Engineer: The target is a DUF3568 family protein: MKKLLAVIAVALGATLASGCYKNQEGRYKPGVPFSKDTIEGRYERPVDQVYEAAKATLVFNGALTGDNATAKVLTGNVNGRQLWVRVDEVEPRITRLQVQARRKGGRGDVDLAAEINTQIALRLR
The starting antibody Fv, with each chain numbered sequentially, is: VH: QVQLQESGPGLVKPSQTLSLTCSFSGFSLSSSIYAVGWIRQPSGKGLEWLAHIWDEGNTYYNPSLKSRLTISKDTSKNQVSLKITSVTAADTAVYFCARIKLLAMYPIDWGQGTLVTVSS VL: DIQMTQSTSSLSASVGDRVTITCRASQDIYGFLSWYQQKPGKAVKLLIYYTSTLESGVPSRFSGSGSGTDYTLTISSLQQEDFATYFCLQGFRQTLTFGQGTKLEIK

Structure prediction before any mutation:
Amino acid sequence: MKKLLAVIAVALGATLASGCYKNQEGRYKPGVPFSKDTIEGRYERPVDQVYEAAKATLVFNGALTGDNATAKVLTGNVNGRQLWVRVDEVEPRITRLQVQARRKGGRGDVDLAAEINTQIALRLR
Amino acid sequence: QVQLQESGPGLVKPSQTLSLTCSFSGFSLSSSIYAVGWIRQPSGKGLEWLAHIWDEGNTYYNPSLKSRLTISKDTSKNQVSLKITSVTAADTAVYFCARIKLLAMYPIDWGQGTLVTVSS
Amino acid sequence: DIQMTQSTSSLSASVGDRVTITCRASQDIYGFLSWYQQKPGKAVKLLIYYTSTLESGVPSRFSGSGSGTDYTLTISSLQQEDFATYFCLQGFRQTLTFGQGTKLEIK
Repeated sequence: MKKLLAVIAVALGATLASGCYKNQEGRYKPGVPFSKDTIEGRYERPVDQVYEAAKATLVFNGALTGDNATAKVLTGNVNGRQLWVRVDEVEPRITRLQVQARRKGGRGDVDLAAEINTQIALRLR
Repeated sequence: QVQLQESGPGLVKPSQTLSLTCSFSGFSLSSSIYAVGWIRQPSGKGLEWLAHIWDEGNTYYNPSLKSRLTISKDTSKNQVSLKITSVTAADTAVYFCARIKLLAMYPIDWGQGTLVTVSS
Repeated sequence: DIQMTQSTSSLSASVGDRVTITCRASQDIYGFLSWYQQKPGKAVKLLIYYTSTLESGVPSRFSGSGSGTDYTLTISSLQQEDFATYFCLQGFRQTLTFGQGTKLEIK
């Protein structure tokens, strides 16, 4: 059922998260906040396991450009789109995966973000 | 329904340039998760990927053939074209056009294929 | 580049048999493997992607498994229409490599 939970993640993405992180629960602020066009998945898996699945997905597609293991943030580039992935624990035993993709000019690419989320979910099954 | 149809010369003489066109319908090359590309199969042999192209013009080529291959697109016509220079008998094959999905990079929709024979 | 090896080029079986076709990658492909069916005179058909996910419309007698470098396609009860050649595929860093194919012949 972990796979089904991940598939429920929808294009609205930033449901409970504001566009910015608070100190405790939303500290990171790279200029890429939770916003429209962020895809979110939730997994009953350890943070490190979800993070490694996300990294493997980006590596396999030749997309990985940055890996901040401390912040659990991955950055990438594929098909002219910039990718941003973040992983954190939001509740005991519940890991949140957030994916954002942007075209040149800053417009969101929800289809790409959703596909990346789906590929990561399939690795975690 | 997604459809892809190959068009080619049928017969090409050695040393010439082989030109192929893929015309497709049911989608447009405007998506970040679908590419259009070419795969060939010599008679009685396996499948060999040649090249694919994305909506923003990013191209990928089979490294063993890269110096002879050029893939291009005409988005307004829903067409993708492939040229193979300096052909030999080894280029005799059925040529397939395919829609390829990003992330695991797998062809999901294939054309019927067009036979190209390279012969003196 | 990643090489895909299907060590069995031809396999004979009877209707009703359980058939397993294998594919080996030259390095870890992290489960990003797909299987195709090719019949003479017909378009190539995707059967399975991501190791074990059936494409829509594919009969449930087809299944896939594997991890790392070793992958299998299984037909649990062979049908007469399953006579075909089967290929595996991977696309690491957008470079697509097919296995050589396994021709399944029905006795």

Analyst: Every structure and binding outcome here comes from computation rather than experiment.

Engineer: Where does the candidate with heavy S30D and S32A stand relative to the start?

Analyst: Ahead in predicted binding, so both substitutions carry forward. In CDR-H1, heavy A32 gives up serine's hydrogen bond to target D109 but adds packing against target L112, which plausibly suits its methyl group. Heavy D30 only grazes the target. Neither change can take sole credit.

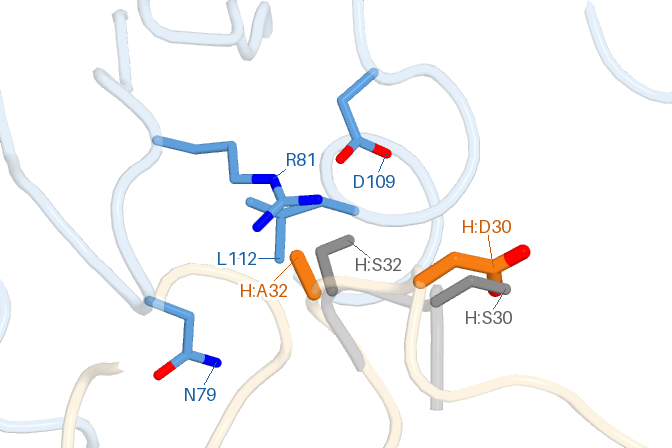
Heavy S32A and S30D, old side chains in gray and new in orange, with target N79, R81, D109 and L112 in blue. These views use one predicted model apiece and draw its polar contacts as dashes; the text follows the consensus of the predictions, so the two can differ.

Engineer: Do light Y50W and R93V make the binder less effective?

Analyst: Yes, far less effective in the prediction. Light Y50 hydrogen-bonds to the backbone of target L122, and light R93 pairs backbones with target F60. Tryptophan lacks tyrosine's hydroxyl, but this candidate cannot be placed reliably, so the cause stays open.

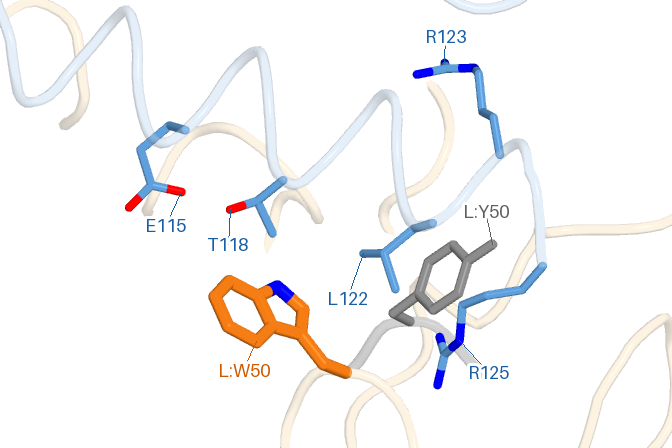
Light Y50W with target E115, T118, L122, R123 and R125.

Engineer: Is weaker binding predicted for heavy A104R with light Y30M and L33V?

Analyst: No, better binding is expected, and this becomes the running best. Light M30 lies against target R123 as the tyrosine does, while heavy R104 and light V33 make no lasting contact. The benefit may be indirect: in CDR-H3, heavy K101 gains a salt bridge to target E115, and heavy L102 a backbone hydrogen bond to target Q119.

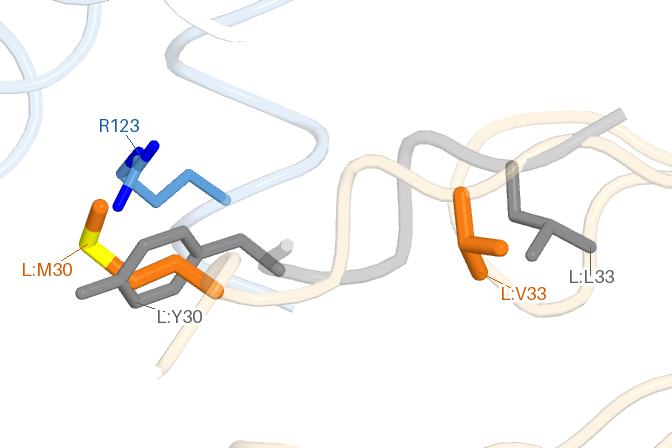
Light Y30M and L33V with target R123.

Engineer: Does heavy Y34S with light F32Y give the target a stronger predicted partner than the running best?

Analyst: No, a much weaker one, as modelled. Either ring at light 32 rests against target F60 and R123, and neither residue at heavy 34 holds a contact. Heavy A32 loses its packing on target L112, so heavy Y34 may support CDR-H1.

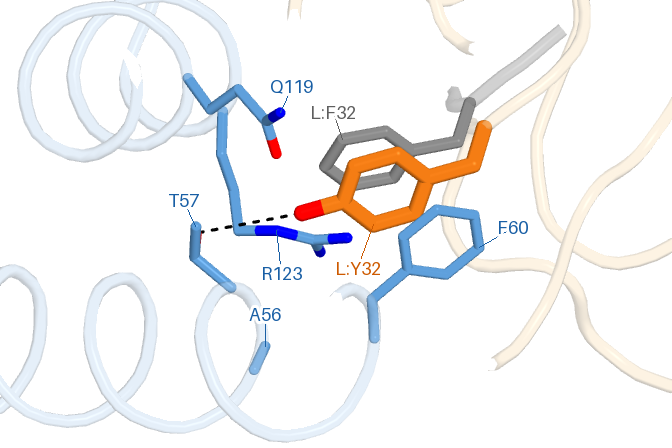
Light F32Y with target A56, T57, F60, Q119 and R123.

Engineer: What happens if we go with heavy Y106I and light F32Y?

Analyst: Predicted binding gets much weaker. Light Y32 keeps the same partners, but heavy I106 loses the tyrosine's contact with target F60, and heavy K101 loses its salt bridge. Reaching that target ring may take a large aromatic side chain.

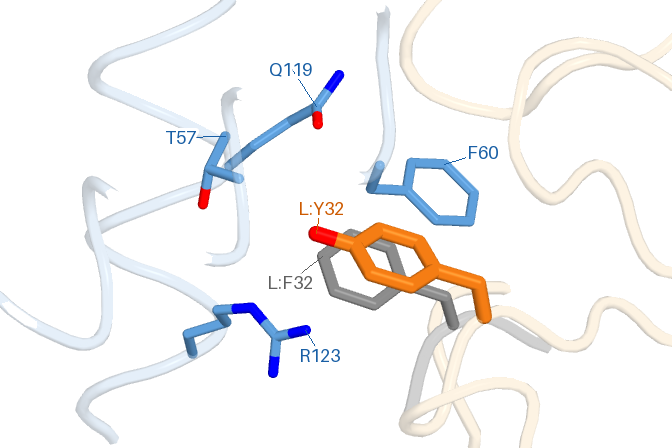
Light F32Y with target T57, F60, Q119 and R123.

Engineer: Where do heavy N58R and L103Y leave us against the running best?

Analyst: Far behind, by prediction. Heavy R58 adds a hydrogen bond to target N79. Heavy Y103, however, leaves the leucine's place on target E115 and T118 for target F60 and Q119. The binder shifts and heavy W54 loses target N79, perhaps because the bulkier ring doesn't fit the original arrangement.

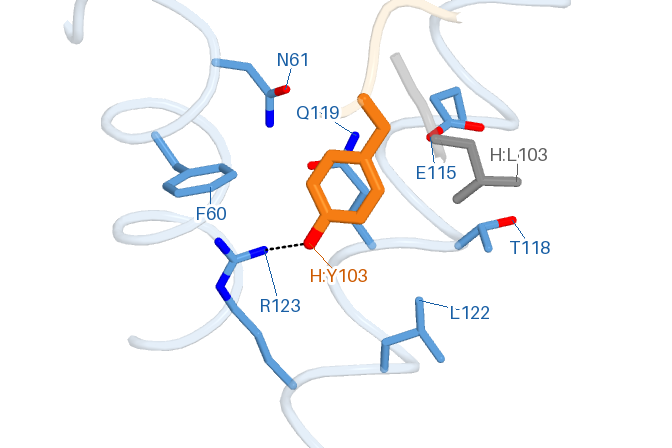
Heavy L103Y with target F60, E115, T118, Q119 and neighbors.

Engineer: Do heavy L102I and light F92I render the binder less effective?

Analyst: Yes, it is predicted to be far less effective. Heavy I102 loses the leucine's contacts with target N61 and Q119, light I92 keeps target F60 but loses target V59, and the binder moves. Isoleucine is also hydrophobic but branches beside the backbone, so shape probably matters at one or both sites.

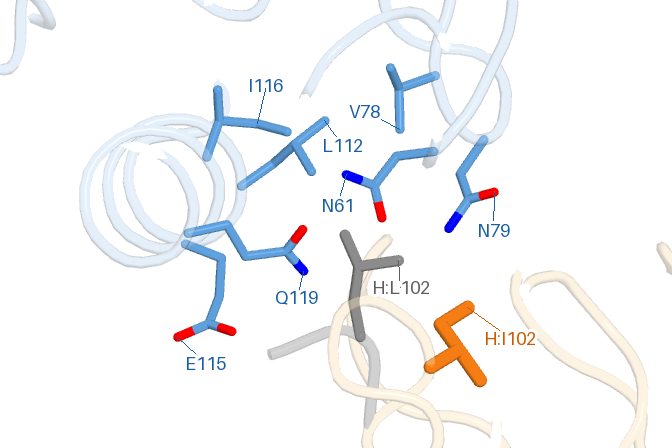
Heavy L102I with target N61, V78, N79, Q119 and neighbors.

Engineer: Would one expect heavy M105A with light G91A and F92D to bind less well?

Analyst: Yes, much weaker binding is expected. In the running best, heavy M105 covers target F60 and Q119, and light F92 covers target V59 and F60. None of the replacements holds a contact, and the pose changes. A methyl group and a carboxylate are likely poor cover for this hydrophobic patch.

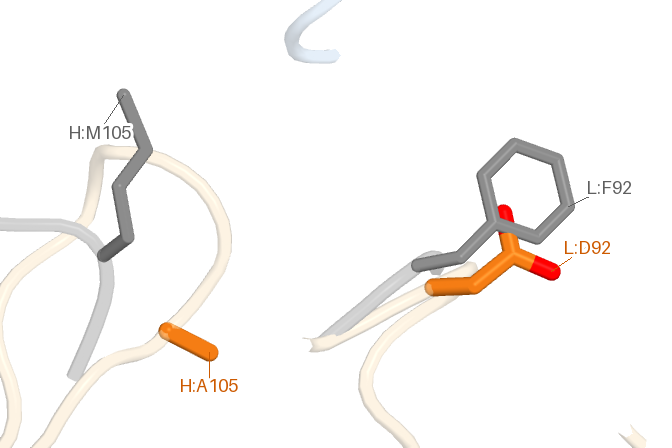
Light F92D and heavy M105A, with the old binder laid onto the new pose.

Engineer: Is heavy N58S with light G91A and R93L expected to make a stronger partner?

Analyst: No, a far weaker one is predicted. The original residues sit by the target, heavy N58 at its N79 and light G91 and R93 at its F60. No dependable pose emerges for the candidate, so contacts can't explain the drop.

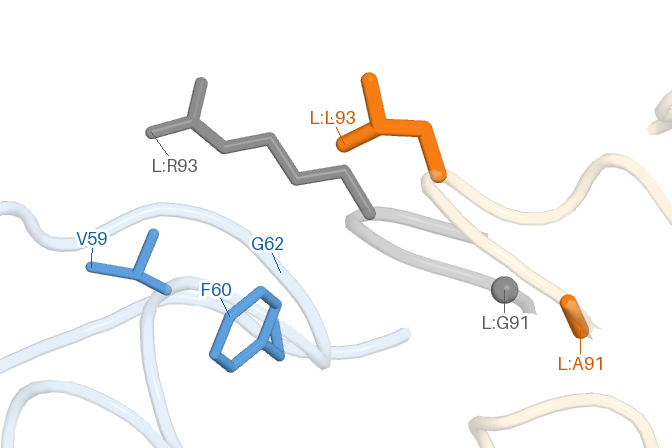
Light R93L and G91A with target V59, F60 and G62.

Engineer: What happens to binding with heavy S31G and Y106W?

Analyst: It is roughly unchanged in the prediction, and the running best stays. Heavy G31 brushes target R81 as serine does. Heavy W106 preserves the packing against target F60, consistent with a preference for an aromatic ring there.

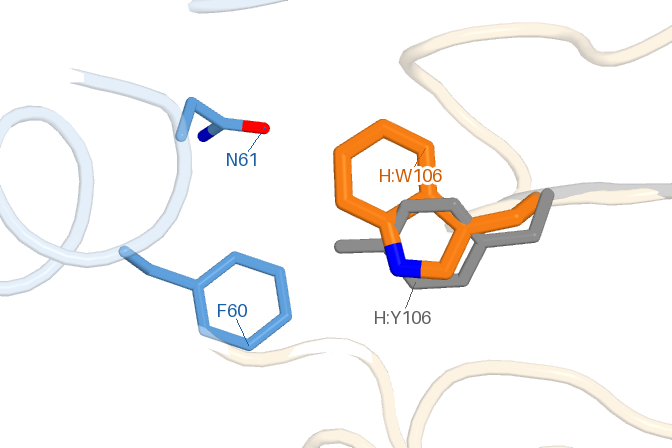
Heavy Y106W with target F60 and N61.

Engineer: Where does heavy W54D with light F32Y and F92D stand?

Analyst: Behind the running best, as computed. Heavy D54 loses the tryptophan's hydrogen bond and packing with target N79, and light D92 lets go of target V59 and F60. The binder repositions, putting light Y32 on target Q119 and L122. New hydrogen bonds from CDR-H1 apparently don't make up for the missing rings.

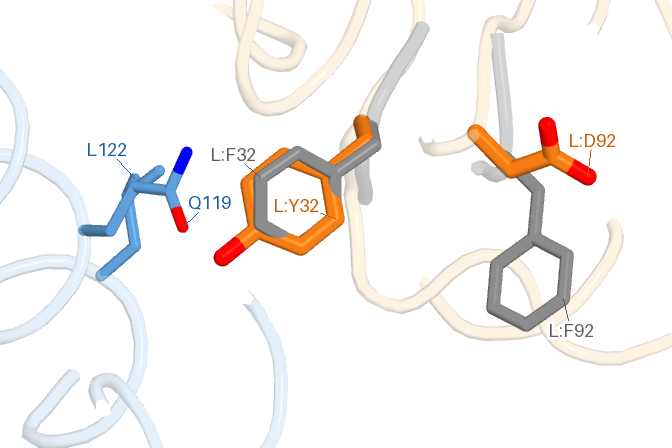
Light F32Y and F92D with target Q119 and L122, the old binder laid onto the new pose.

Engineer: Do light F32Y, S52D and T53K make the binder less effective?

Analyst: No, about equally effective by prediction, so they aren't kept. In CDR-L2, light D52 forms a salt bridge with target R125 where serine has no stable contact. Light K53 trades threonine's hydrogen bond to that arginine for packing on target L122, and brings like charges close. These effects may cancel. Light Y32 keeps its partners, so it may not be what drives the earlier losses.

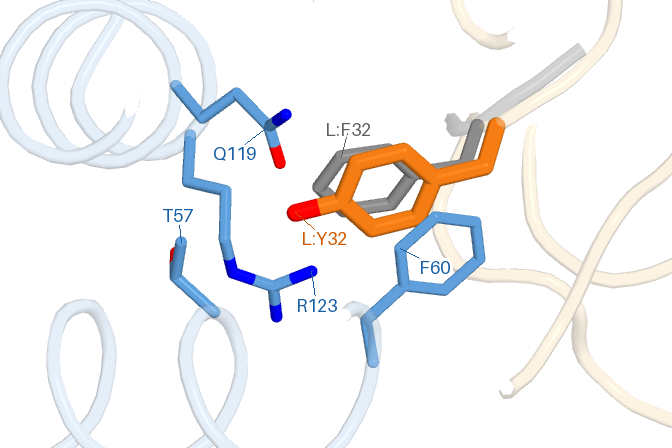
Light F32Y with target T57, F60, Q119 and R123.

Engineer: Is weaker binding expected from heavy W54Y and light M30Y?

Analyst: Yes, much weaker binding is predicted. Heavy Y54 retains both the hydrogen bond and packing with target N79. Light Y30 loses target R123, although tyrosine reaches it in the starting design, and heavy L102 loses its bond to target Q119. The contacts don't settle which substitution is responsible.

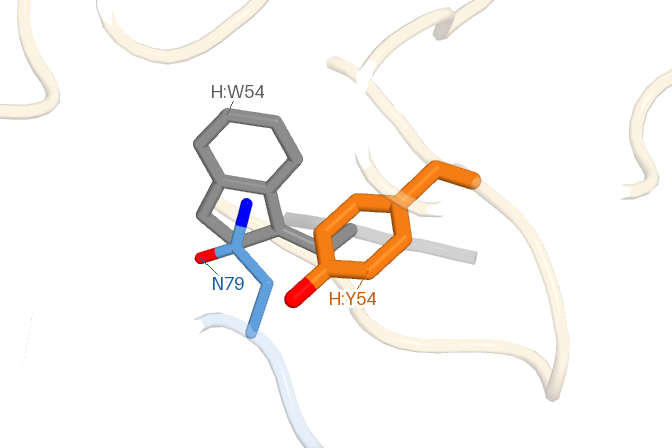
Heavy W54Y with target N79.

Engineer: Do heavy Y60W and Y106L with light R93Y give the target a stronger predicted partner?

Analyst: No, the modelled partner is far weaker. Heavy Y60 has little contact to lose, but light Y93 lacks the arginine's backbone bond to target F60. Heavy L106 also misses that phenylalanine, as isoleucine does, again suggesting that this position needs a ring.

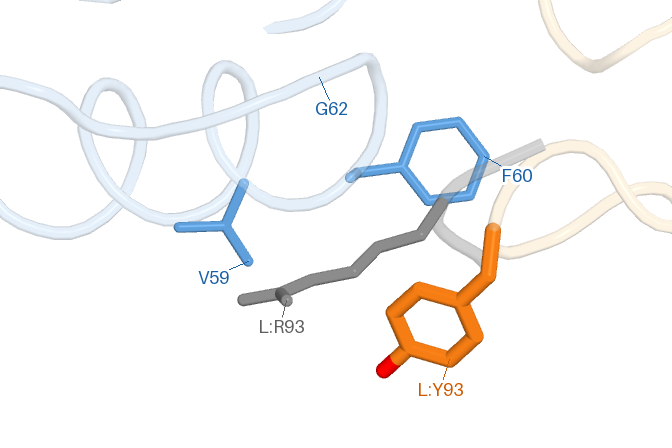
Light R93Y with target V59, F60 and G62.

Engineer: Which design is best overall?

Analyst: The one carrying heavy S30D, S32A and A104R with light Y30M and L33V. It is predicted to bind far better than the start, with moderate confidence in its interface. Its sequence is: VH: QVQLQESGPGLVKPSQTLSLTCSFSGFSLDSAIYAVGWIRQPSGKGLEWLAHIWDEGNTYYNPSLKSRLTISKDTSKNQVSLKITSVTAADTAVYFCARIKLLRMYPIDWGQGTLVTVSS VL: DIQMTQSTSSLSASVGDRVTITCRASQDIMGFVSWYQQKPGKAVKLLIYYTSTLESGVPSRFSGSGSGTDYTLTISSLQQEDFATYFCLQGFRQTLTFGQGTKLEIK

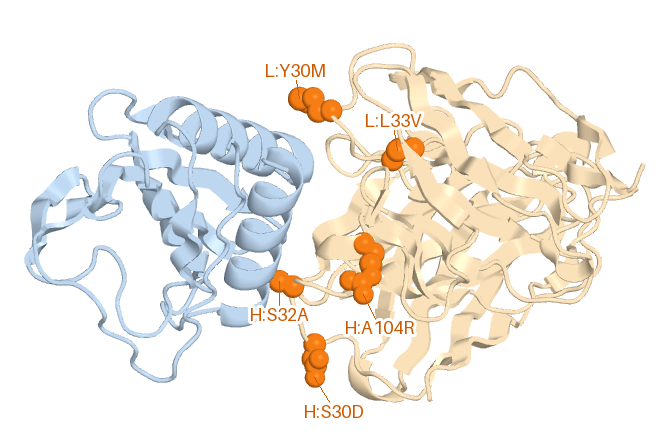
The whole final complex, target pale blue and binder pale orange, with side chains that differ from the start as orange spheres.

Engineer: What does this target want from a binder?

Analyst: The predictions favor large hydrophobic side chains around target F60: heavy M105, an aromatic at heavy 106, and light F32 and F92, with light R93 supplying a backbone hydrogen bond. They favor leucines at heavy 102 and 103 along the helix bearing target E115 and Q119, heavy W54 on target N79, and a small heavy A32 by target L112. Light M30 and Y50 cover target R123 and L122. Charges are complementary, with heavy D55 and E56 meeting target R81 and heavy K101 meeting target E115.

They disfavor candidates that put small or acidic residues in place of the cover on target F60, reshape the CDR-H3 leucines, or replace heavy W54 or light R93. Because the substitutions come in groups, each single-position preference remains an inference.